# A nanobody against a Planctomycetota response regulator

The target is a two-component system response regulator from Planctomycetota, possibly just one domain of it: MNSKKILIIDDEPDILWLTSLMLGKAGYEILTADSGRDVFEIIQNQKPDLLLIDLILPVIYGNWLCKQIKSSEEFKHIPIILFTAYHDIMTAEKAKSLGADGFITKPFEAKELIAKIDNILSESAAL

The starting binder is a 113-residue nanobody: QVQLQESGGGLVQPGGSLRLSCAASGTIFDLIYVGWYRQAPGKERELVASILRRGRTNYAESVEGRFTISRDNVKNTLYLQMNSLKPEDTAMYYCRDYFYGSWGQGTQVTVSS

Predicted structure:
């Protein structure tokens, strides 16, 4: 049995550390990036099963990165969950317009994060 | 485990200010992500503000511009400075650690004329 690989892209070291601890305890293999710079190389080399992308990255990366990945014939199949700050208003409609498969607002609980990932990975496996 | 204890609540008139404190004890790793919640009578607990160890913050829309969350990592203490208080801010205020999901016992804030 192979554990699922989750790539987390967030410029905040505390979020990378916390999320890695939460998801690692849940049995996932965790990859991290602190910017969008190397994301395509990481995806190609490591083949993650799901991406967690922070909307608030340095410069204009989160929503743009999501669109670039979903425009790629090679990578568009990878599910994407967007992280968003509490004061950012995110809806299912807005997340869908960006190409994302879901979103999590900050602050988040471990149960909420894990349940979202489990549900999206289950939906992807059914295809 | 982390143990959380709130203080600084009280009775205040509209437009007044209060500063809440939350003292944390336990392992230092448990304070990566912490926040303040409040619960008015008959309502669900709602997020007020949260803060990461390095200081990045989030605020509920209803309190933004009036409340300021801060932390002292040396003292393991979380603060909420509440200015321009309104009657609708009346609630029991709780601090929380998001890693273990721990809650404090709460401190009452009452805003009345």
């Amino acid at each position: 049995m192979n554990s699922k690989k989750i790539l987390i892209i967030d410029d905040e070291p505390d979020i990378l550390w916390l999320t890695s601890l939460m998801l690692g305890k849940a049995g996932y293999e965790i990859l991290t990036a602190d910017s969008g710079r190397d994301v395509f190389e990481i995806i190609q080399n490591q083949k993650p099963d799901l991406l967690l992308i922070d909307l608030i990255l340095p410069v204009i990366y989160g929503n743009w990165l999501c669109k670039q990945i979903k425009s790629s014939e090679e990578f568009k199949h990878i599910p994407i969950i967007l992280f968003t700050a509490y004061h950012d208003i995110m809806t299912a409609e807005k997340a869908k317009s960006l190409g994302a498969d879901g979103f999590i607002t900050k602050p988040f609980e471990a149960k909420e994060l894990i349940a979202k990932i489990d549900n999206i990975l289950s939906e992807s496996a059914a295809l | 485990q982390v143990q959380l204890q709130e203080s600084g609540g009280g009775l205040v008139q509209p437009g007044g200010s209060l500063r809440l404190s939350c003292a944390a004890s336990g392992t230092i790793f448990d304070l990566i992500y912490v926040g303040w919640y409040r619960q008015a009578p008959g309502k669900e607990r709602e997020l007020v503000a949260s803060i990461l160890r390095r200081g990045r913050t989030n605020y509920a829309e209803s309190v933004e511009g009036r409340f300021t969350i801060s932390r002292d990592n040396v003292k393991n203490t979380l603060y909420l400075q509440m200015n321009s208080l309104k009657p609708e801010d009346t609630a029991m205020y709780y601090c929380r650690d998001y890693f273990y999901g721990s809650w404090g016992q709460g401190t009452q804030v009452t805003v009345s004329s």

The site on the target includes a helical stretch with P13, D14, I15, W17, L18, L21 and M22. Around it lie E12 and two loop patches, one holding Y86 and H87, the other P107 and E109. The nanobody meets this surface mainly with its three variable loops, CDR1, CDR2 and CDR3. Numbering is sequential along each chain and follows no antibody scheme.

All structures and effects on binding described here come from computer prediction, not laboratory measurement. Each variant makes one or more swaps in the nanobody and is compared with the working design, the best one so far.

## CDR3 and CDR2 across the site

What does R96Y do in CDR3, where arginine lies against the target's E109 and forms a salt bridge with it? The result is a predicted loss, and the starting sequence stays. The variant has no reliable placement on the target, perhaps because a large, rigid ring fits this spot poorly.

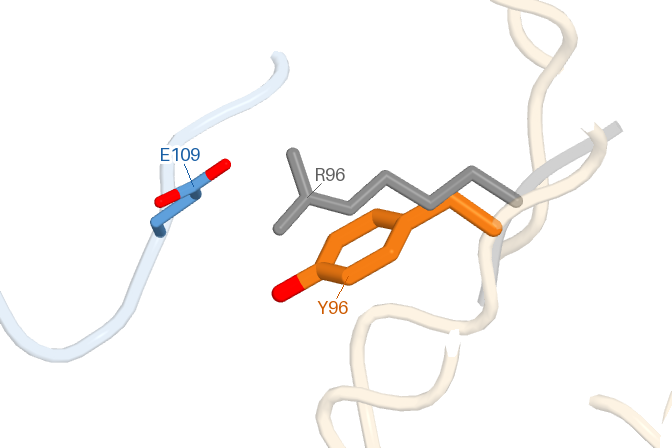
R96Y beside the target's E109, with the old side chain in gray, the new one in orange and target residues in blue. Here and below, any dashes link polar atoms that lie close in one sampled model; only those that persist from model to model count as bonds in the text.

How about D30G, R53K and F99Y together? D30 has no steady contact, R53 hydrogen-bonds through its backbone to the target's D14, and F99 rests on the target's L18 and L21. This is a predicted gain, and all three swaps enter the working design. G30 makes no steady contact either, K53 keeps the backbone bond, and Y99 also reaches the target's M22. Wider coverage of that hydrophobic patch may help, though no swap can be credited alone.

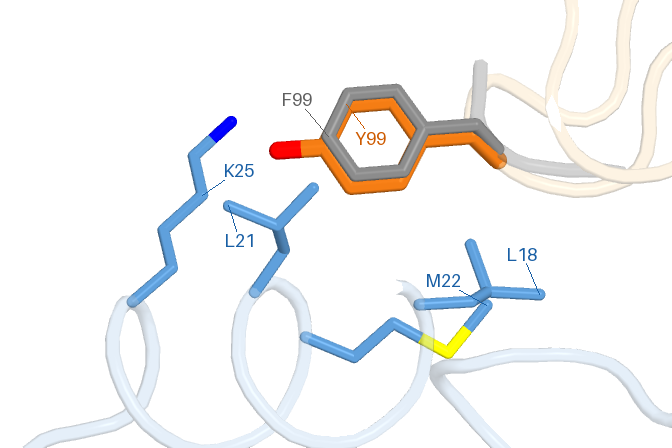
F99Y with the target's L18, L21, M22 and K25.

What follows from L52K, R54G and N58L in CDR2? L52 sits against the target's E12, D14 and I15, while N58 only grazes its A85, Y86 and H87. R54 lies on the target's P13 and D14, holding the latter by a backbone hydrogen bond and a salt bridge. The predicted loss is large, with no dependable pose. Putting a charge near the target's I15 and removing the arginine side chain could both contribute.

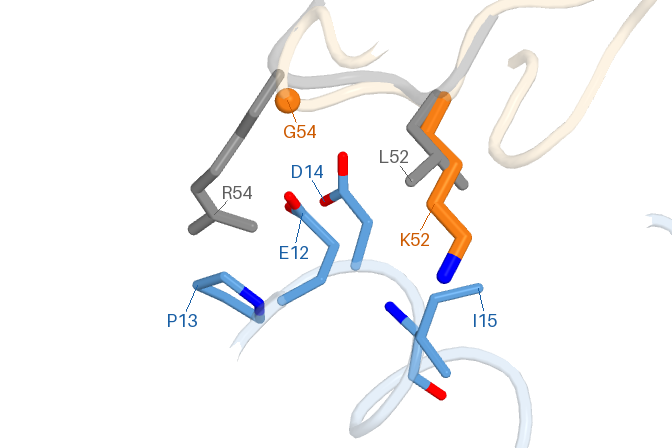
L52K and R54G laid onto the earlier design's pose, with the target's E12, P13, D14 and I15.

Now take F29M, R54S and Y59H: how do they compare? F29 in CDR1 touches the target's W17 and L21, R54 holds its P13 and D14, and the backbone of Y59 bonds to its H87. They bring a large predicted loss and leave the placement uncertain. Serine lacks arginine's reach and charge, and methionine offers no flat ring to the target's W17, so either may be responsible.

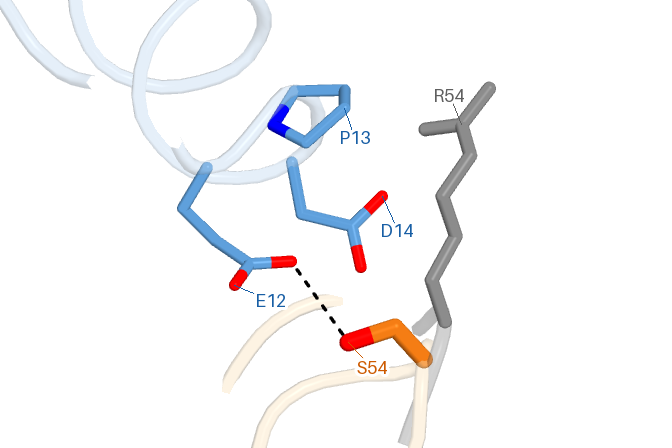
R54S near the target's E12, P13 and D14.

What about R56K alone, where arginine forms salt bridges with the target's D11 and E12 and also lies against E12? A predicted gain follows, and K56 joins the working design. Lysine still touches the target's E12, but both salt bridges are gone. The contacts do not explain the gain, though they do show that more salt bridges need not mean better predicted binding.

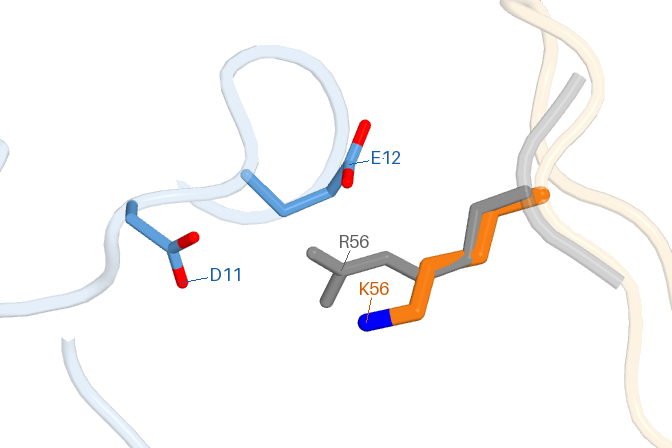
R56K with the target's D11 and E12.

## The target's helical face and its edges

Consider I32V, L52M and Y99F, all chemically modest: what is their effect? I32 in CDR1 covers the target's W17 and L18, L52 meets its E12, D14 and I15, and Y99 spans its L18, L21 and M22. Together they give a large predicted loss, and the model cannot settle on a pose. Valine is one carbon shorter, methionine is unbranched and phenylalanine lacks the hydroxyl, so several small changes in fit may add up.

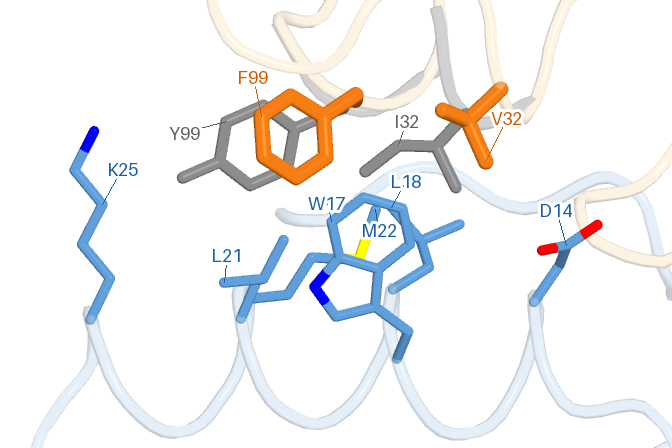
Y99F and I32V laid onto the earlier design's pose, with the target's D14, W17, L18, L21, M22 and K25.

Where do I32T, L52F and Y98L lead? I32 and L52 sit on the target's helical face as before, and Y98 in CDR3 leans on its P107. Again the predicted loss is large, with no trustworthy placement. Threonine brings a polar group to a hydrophobic surface, phenylalanine may crowd position 52, and leucine gives up a ring beside the proline. Their effects cannot be separated.

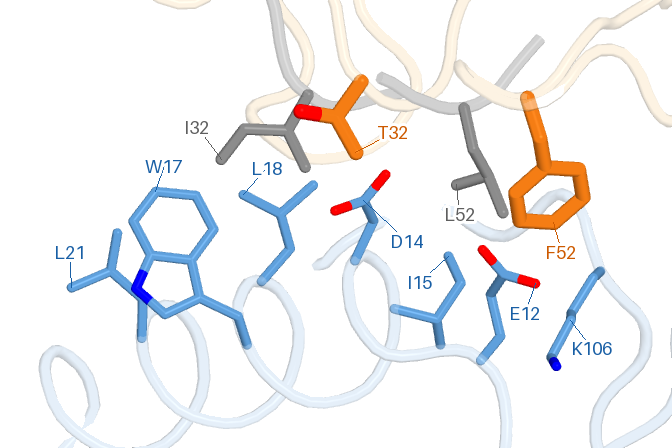
L52F and I32T among the target's E12, D14, I15, W17, L18, L21 and K106.

How does R96Y behave in the present working design, where R96 still forms its salt bridge with the target's E109? This time it is a large predicted loss. Y96 both touches and hydrogen-bonds to the target's E109, but contacts vanish elsewhere: the nanobody's I32, Y33 and R54 lose the target's L18, I15 and P13, respectively. The bulky ring may satisfy its neighbor at the price of shifting the whole binder.

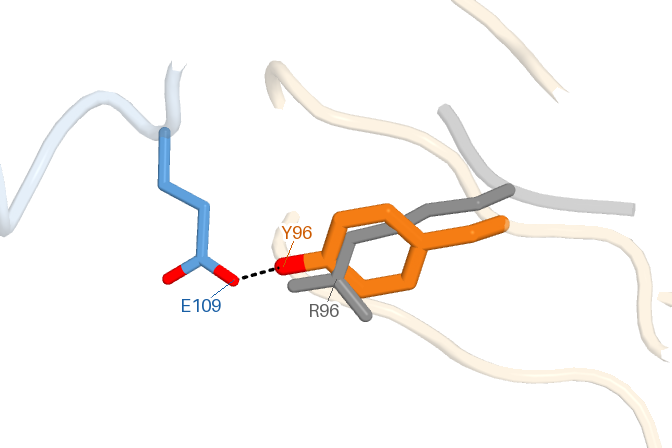
R96Y next to the target's E109.

What happens with Y33I, K53R and K56R? Y33 in CDR1 spans the target's I15, L18 and P107. K53 bonds to the target's D14 through its backbone and now also touches its W17, while K56 rests on its E12. A large predicted loss results, without a reliable pose. Isoleucine may be too short to bridge helix and loop, but the variant also undoes two swaps from earlier gains.

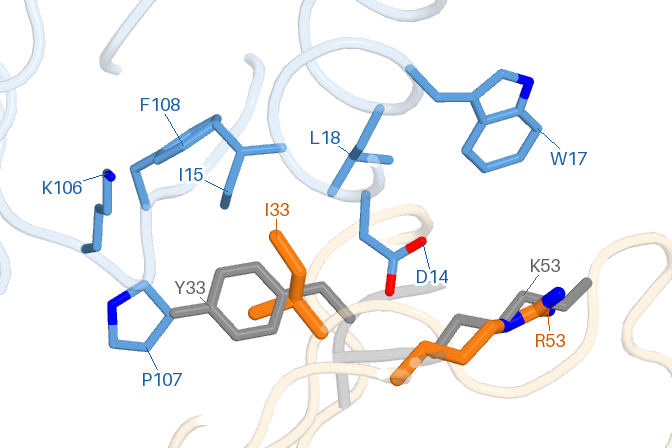
Y33I and K53R with the target's D14, I15, W17, L18, K106, P107 and F108.

## Around the target's D14 and P107

What does R54N do by itself, given that arginine lies on the target's P13 and D14 and bonds to D14 through its backbone? This single swap causes a large predicted loss, and the pose becomes uncertain. Asparagine could in principle make the same backbone bond, so arginine's length or its positive charge near the acidic residue probably matters.

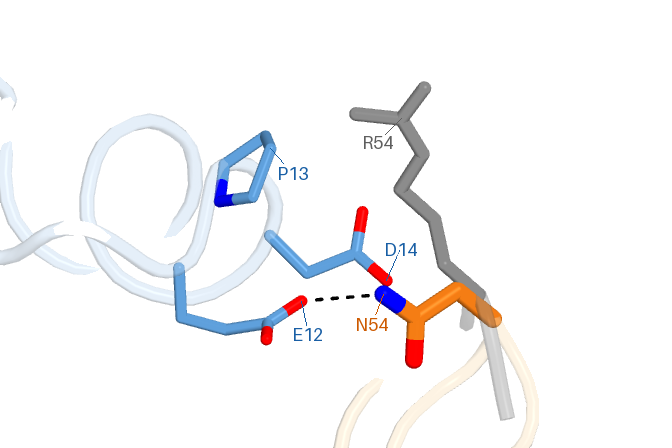
R54N beside the target's E12, P13 and D14.

And the combination of Y33N, R54Y and Y98F? Y33 covers the target's I15, L18 and P107, R54 its P13 and D14, and Y98 its P107. The model finds no convincing placement, and the predicted loss is large. Losing R54 may be enough, although a small polar asparagine also seems ill suited to the hydrophobic surface under position 33.

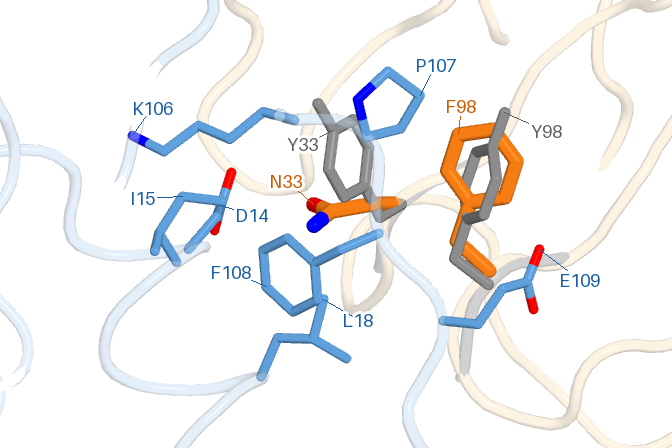
Y33N and Y98F laid onto the earlier design's pose, with the target's D14, I15, L18, K106, P107, F108 and E109.

How does R54L fare, putting a hydrophobic side chain where arginine meets the target's P13 and D14? It too is a large predicted loss with no settled pose. Neither polar asparagine nor nonpolar leucine stands in for arginine, which suggests that this position needs reach, charge or both.

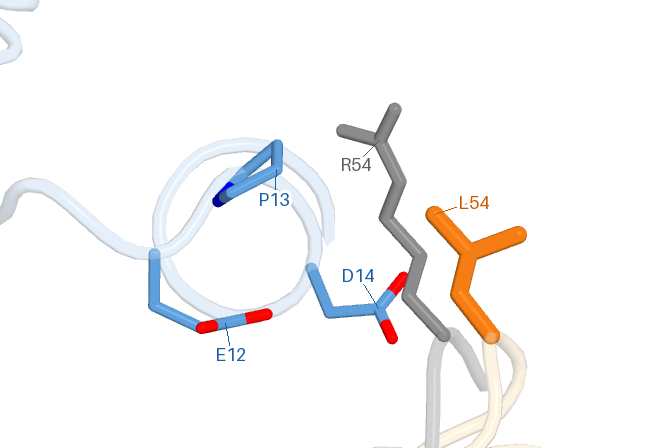
R54L beside the target's E12, P13 and D14.

What comes of S50M, R54V and Y98W? S50 in CDR2 just brushes the target's P107, Y98 rests on that proline, and R54 lies over the target's P13 and D14. The variant suffers a large predicted loss and cannot be placed with confidence. Two bigger side chains may crowd the proline, but the missing arginine could account for the result alone.

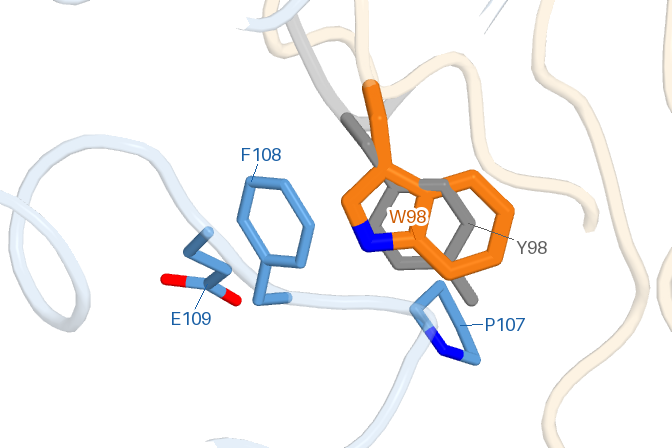
Y98W with the target's P107, F108 and E109.

What if the only swap is Y98H, exchanging the ring that lies on the target's P107 for a smaller one? The predicted loss is large, and no reliable pose remains. Proline often stacks well against a broad aromatic face, and the smaller, more polar histidine probably provides too little of that surface.

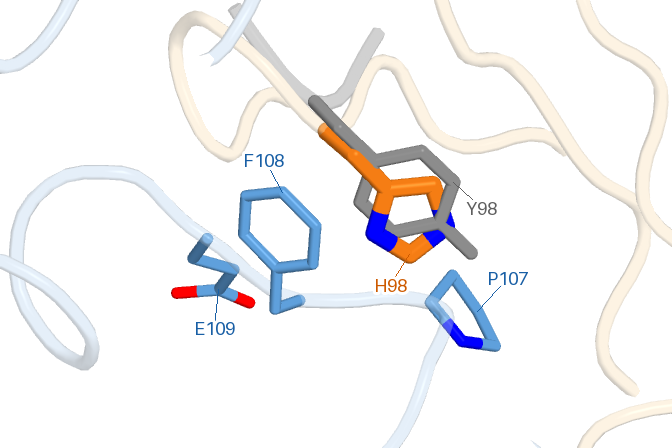
Y98H with the target's P107, F108 and E109.

## The three loops, from the target's M22 to E109

How do K53R, K56R and Y99F act together? K53 contacts the target's D14 and W17, K56 its E12, and Y99 its L18, L21 and M22. Restoring these three starting residues gives a large predicted loss and an uncertain pose. Only G30 now differs from the start, so that swap alone is unlikely to explain the earlier gains.

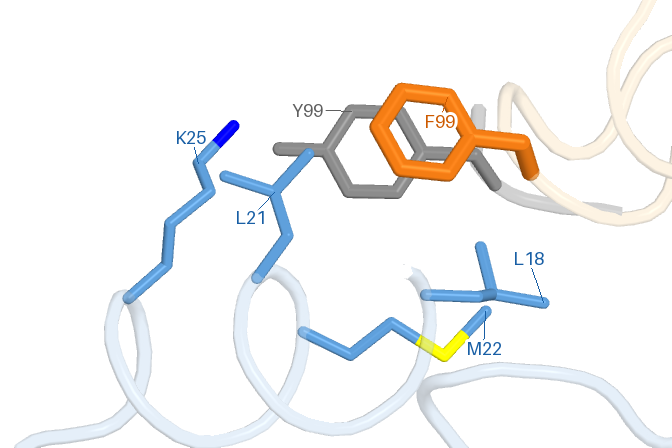
Y99F with the target's L18, L21, M22 and K25.

What do L52Y, K53W and Y99V bring? L52 meets the target's E12, D14 and I15, K53 its D14 and W17, and Y99 its L18, L21 and M22. They bring a large predicted loss, with no dependable placement. Two large rings may overfill the space along CDR2, while valine probably covers too little of the hydrophobic patch.

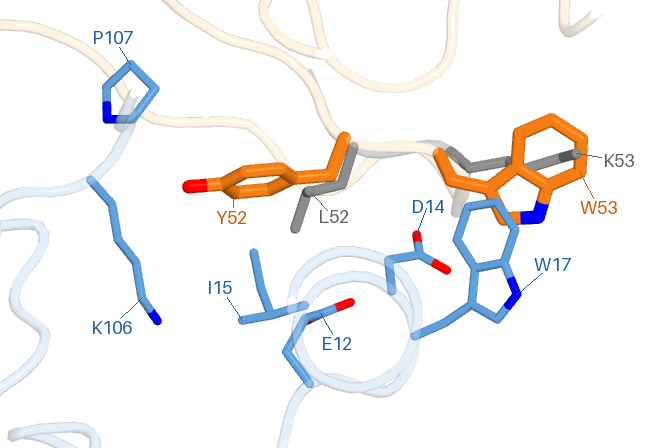
L52Y and K53W among the target's E12, D14, I15, W17, K106 and P107.

How does the nanobody respond to I28F, T57A and R96H? Neither I28 in CDR1 nor T57 in CDR2 has a steady contact, and R96 forms the salt bridge with the target's E109. The answer is a predicted gain, and all three swaps are carried forward. F28 and A57 likewise make no steady contact, while H96 touches the target's E109 and hydrogen-bonds to it. A salt bridge is evidently not required here, and histidine may fit where the larger tyrosine does not. The other two swaps could also contribute by shaping their loops.

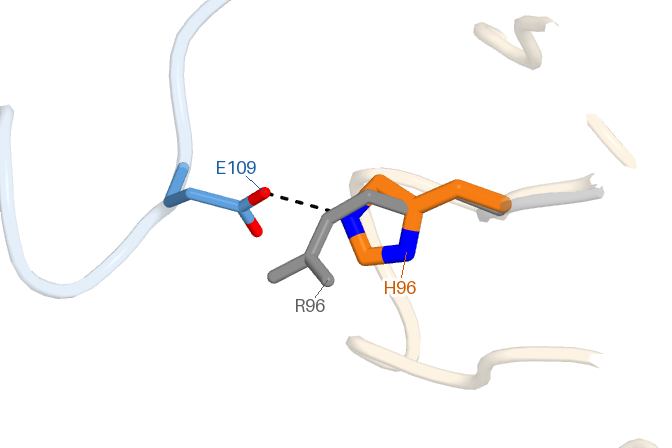
R96H next to the target's E109.

What is the effect of Y33K, R54S and Y99N? Y33 spans the target's I15, L18 and P107, and Y99 its L18, L21 and M22. R54 lies on the target's P13 and D14, again with both a backbone bond and a salt bridge to D14. The outcome is a large predicted loss with no trustworthy pose. Charged or polar groups replace two rings on hydrophobic surfaces and the arginine is gone, so all three swaps are plausible causes.

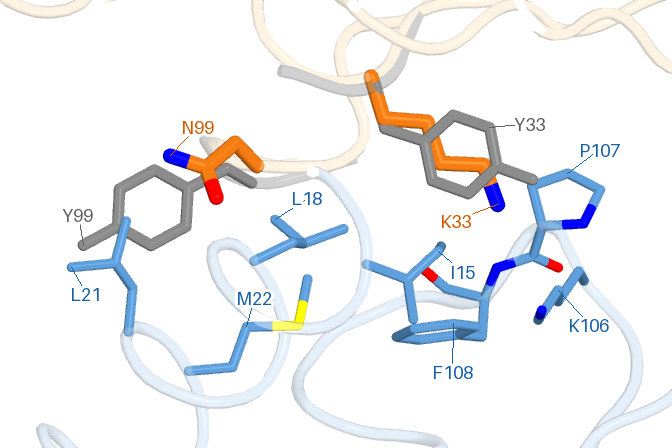
Y99N and Y33K laid onto the earlier design's pose, with the target's I15, L18, L21, M22, K106, P107 and F108.

What happens in CDR1 with F29M, I32G and Y33D? F29 touches the target's W17 and L21, I32 its D14, W17 and L18, and Y33 its I15, L18 and P107. The predicted loss is large, and the binder has no settled position. Glycine likely leaves a gap over the helix, and aspartate puts a negative charge against nonpolar residues.

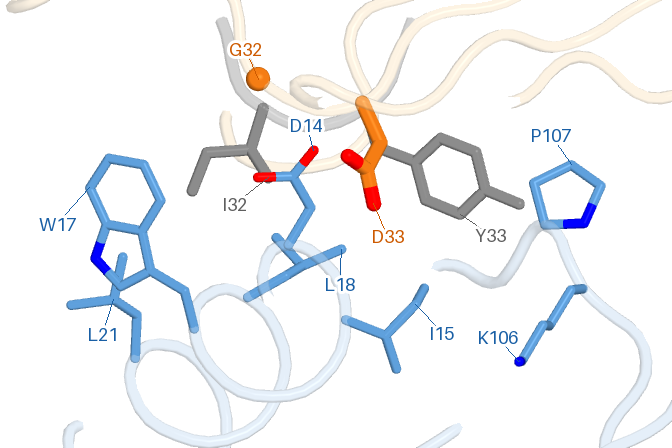
Y33D and I32G laid onto the earlier design's pose, with the target's D14, I15, W17, L18, L21, K106 and P107.

## What this target wants from a binder

The best design overall carries I28F, D30G, R53K, R56K, T57A, R96H and F99Y. It shows a large predicted gain over the start, and its interface is modelled with confidence.

Its sequence is: QVQLQESGGGLVQPGGSLRLSCAASGTFFGLIYVGWYRQAPGKERELVASILKRGKANYAESVEGRFTISRDNVKNTLYLQMNSLKPEDTAMYYCHDYYYGSWGQGTQVTVSS

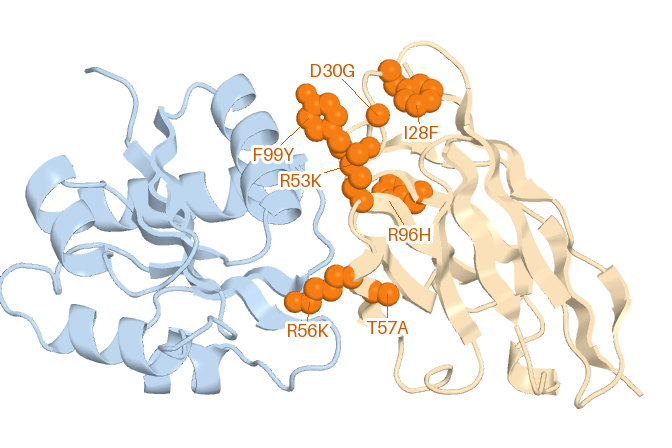
The whole final complex, with the target in pale blue, the binder in pale orange and side chains that differ from the start as orange spheres.

The predictions favor broad hydrophobic coverage of the target's I15, W17, L18, L21 and M22. The nanobody supplies it with rings at F29, Y33 and Y99 and branched side chains at I32 and L52. Swaps at these positions come only in groups, so the case for each is indirect. The nanobody's Y33 also reaches the target's P107, alongside Y98, S50 and framework L47, and the backbone of its Y59 bonds to the target's H87.

Single swaps give clearer guidance. The predictions favor the nanobody's long, positive R54 over the target's P13 and D14, its Y98 over histidine against P107, and lysine over arginine at position 56 beside E12. The nanobody's K53, near the target's D14 and W17, and its H96, against E109, each belong to a favored group of swaps.

The predictions argue against shortening or neutralizing R54, placing tyrosine at 96, and putting small or charged side chains on the hydrophobic face. Even conservative swaps can add up to a large predicted loss, and a well-fitting side chain appears to matter more here than the number of salt bridges.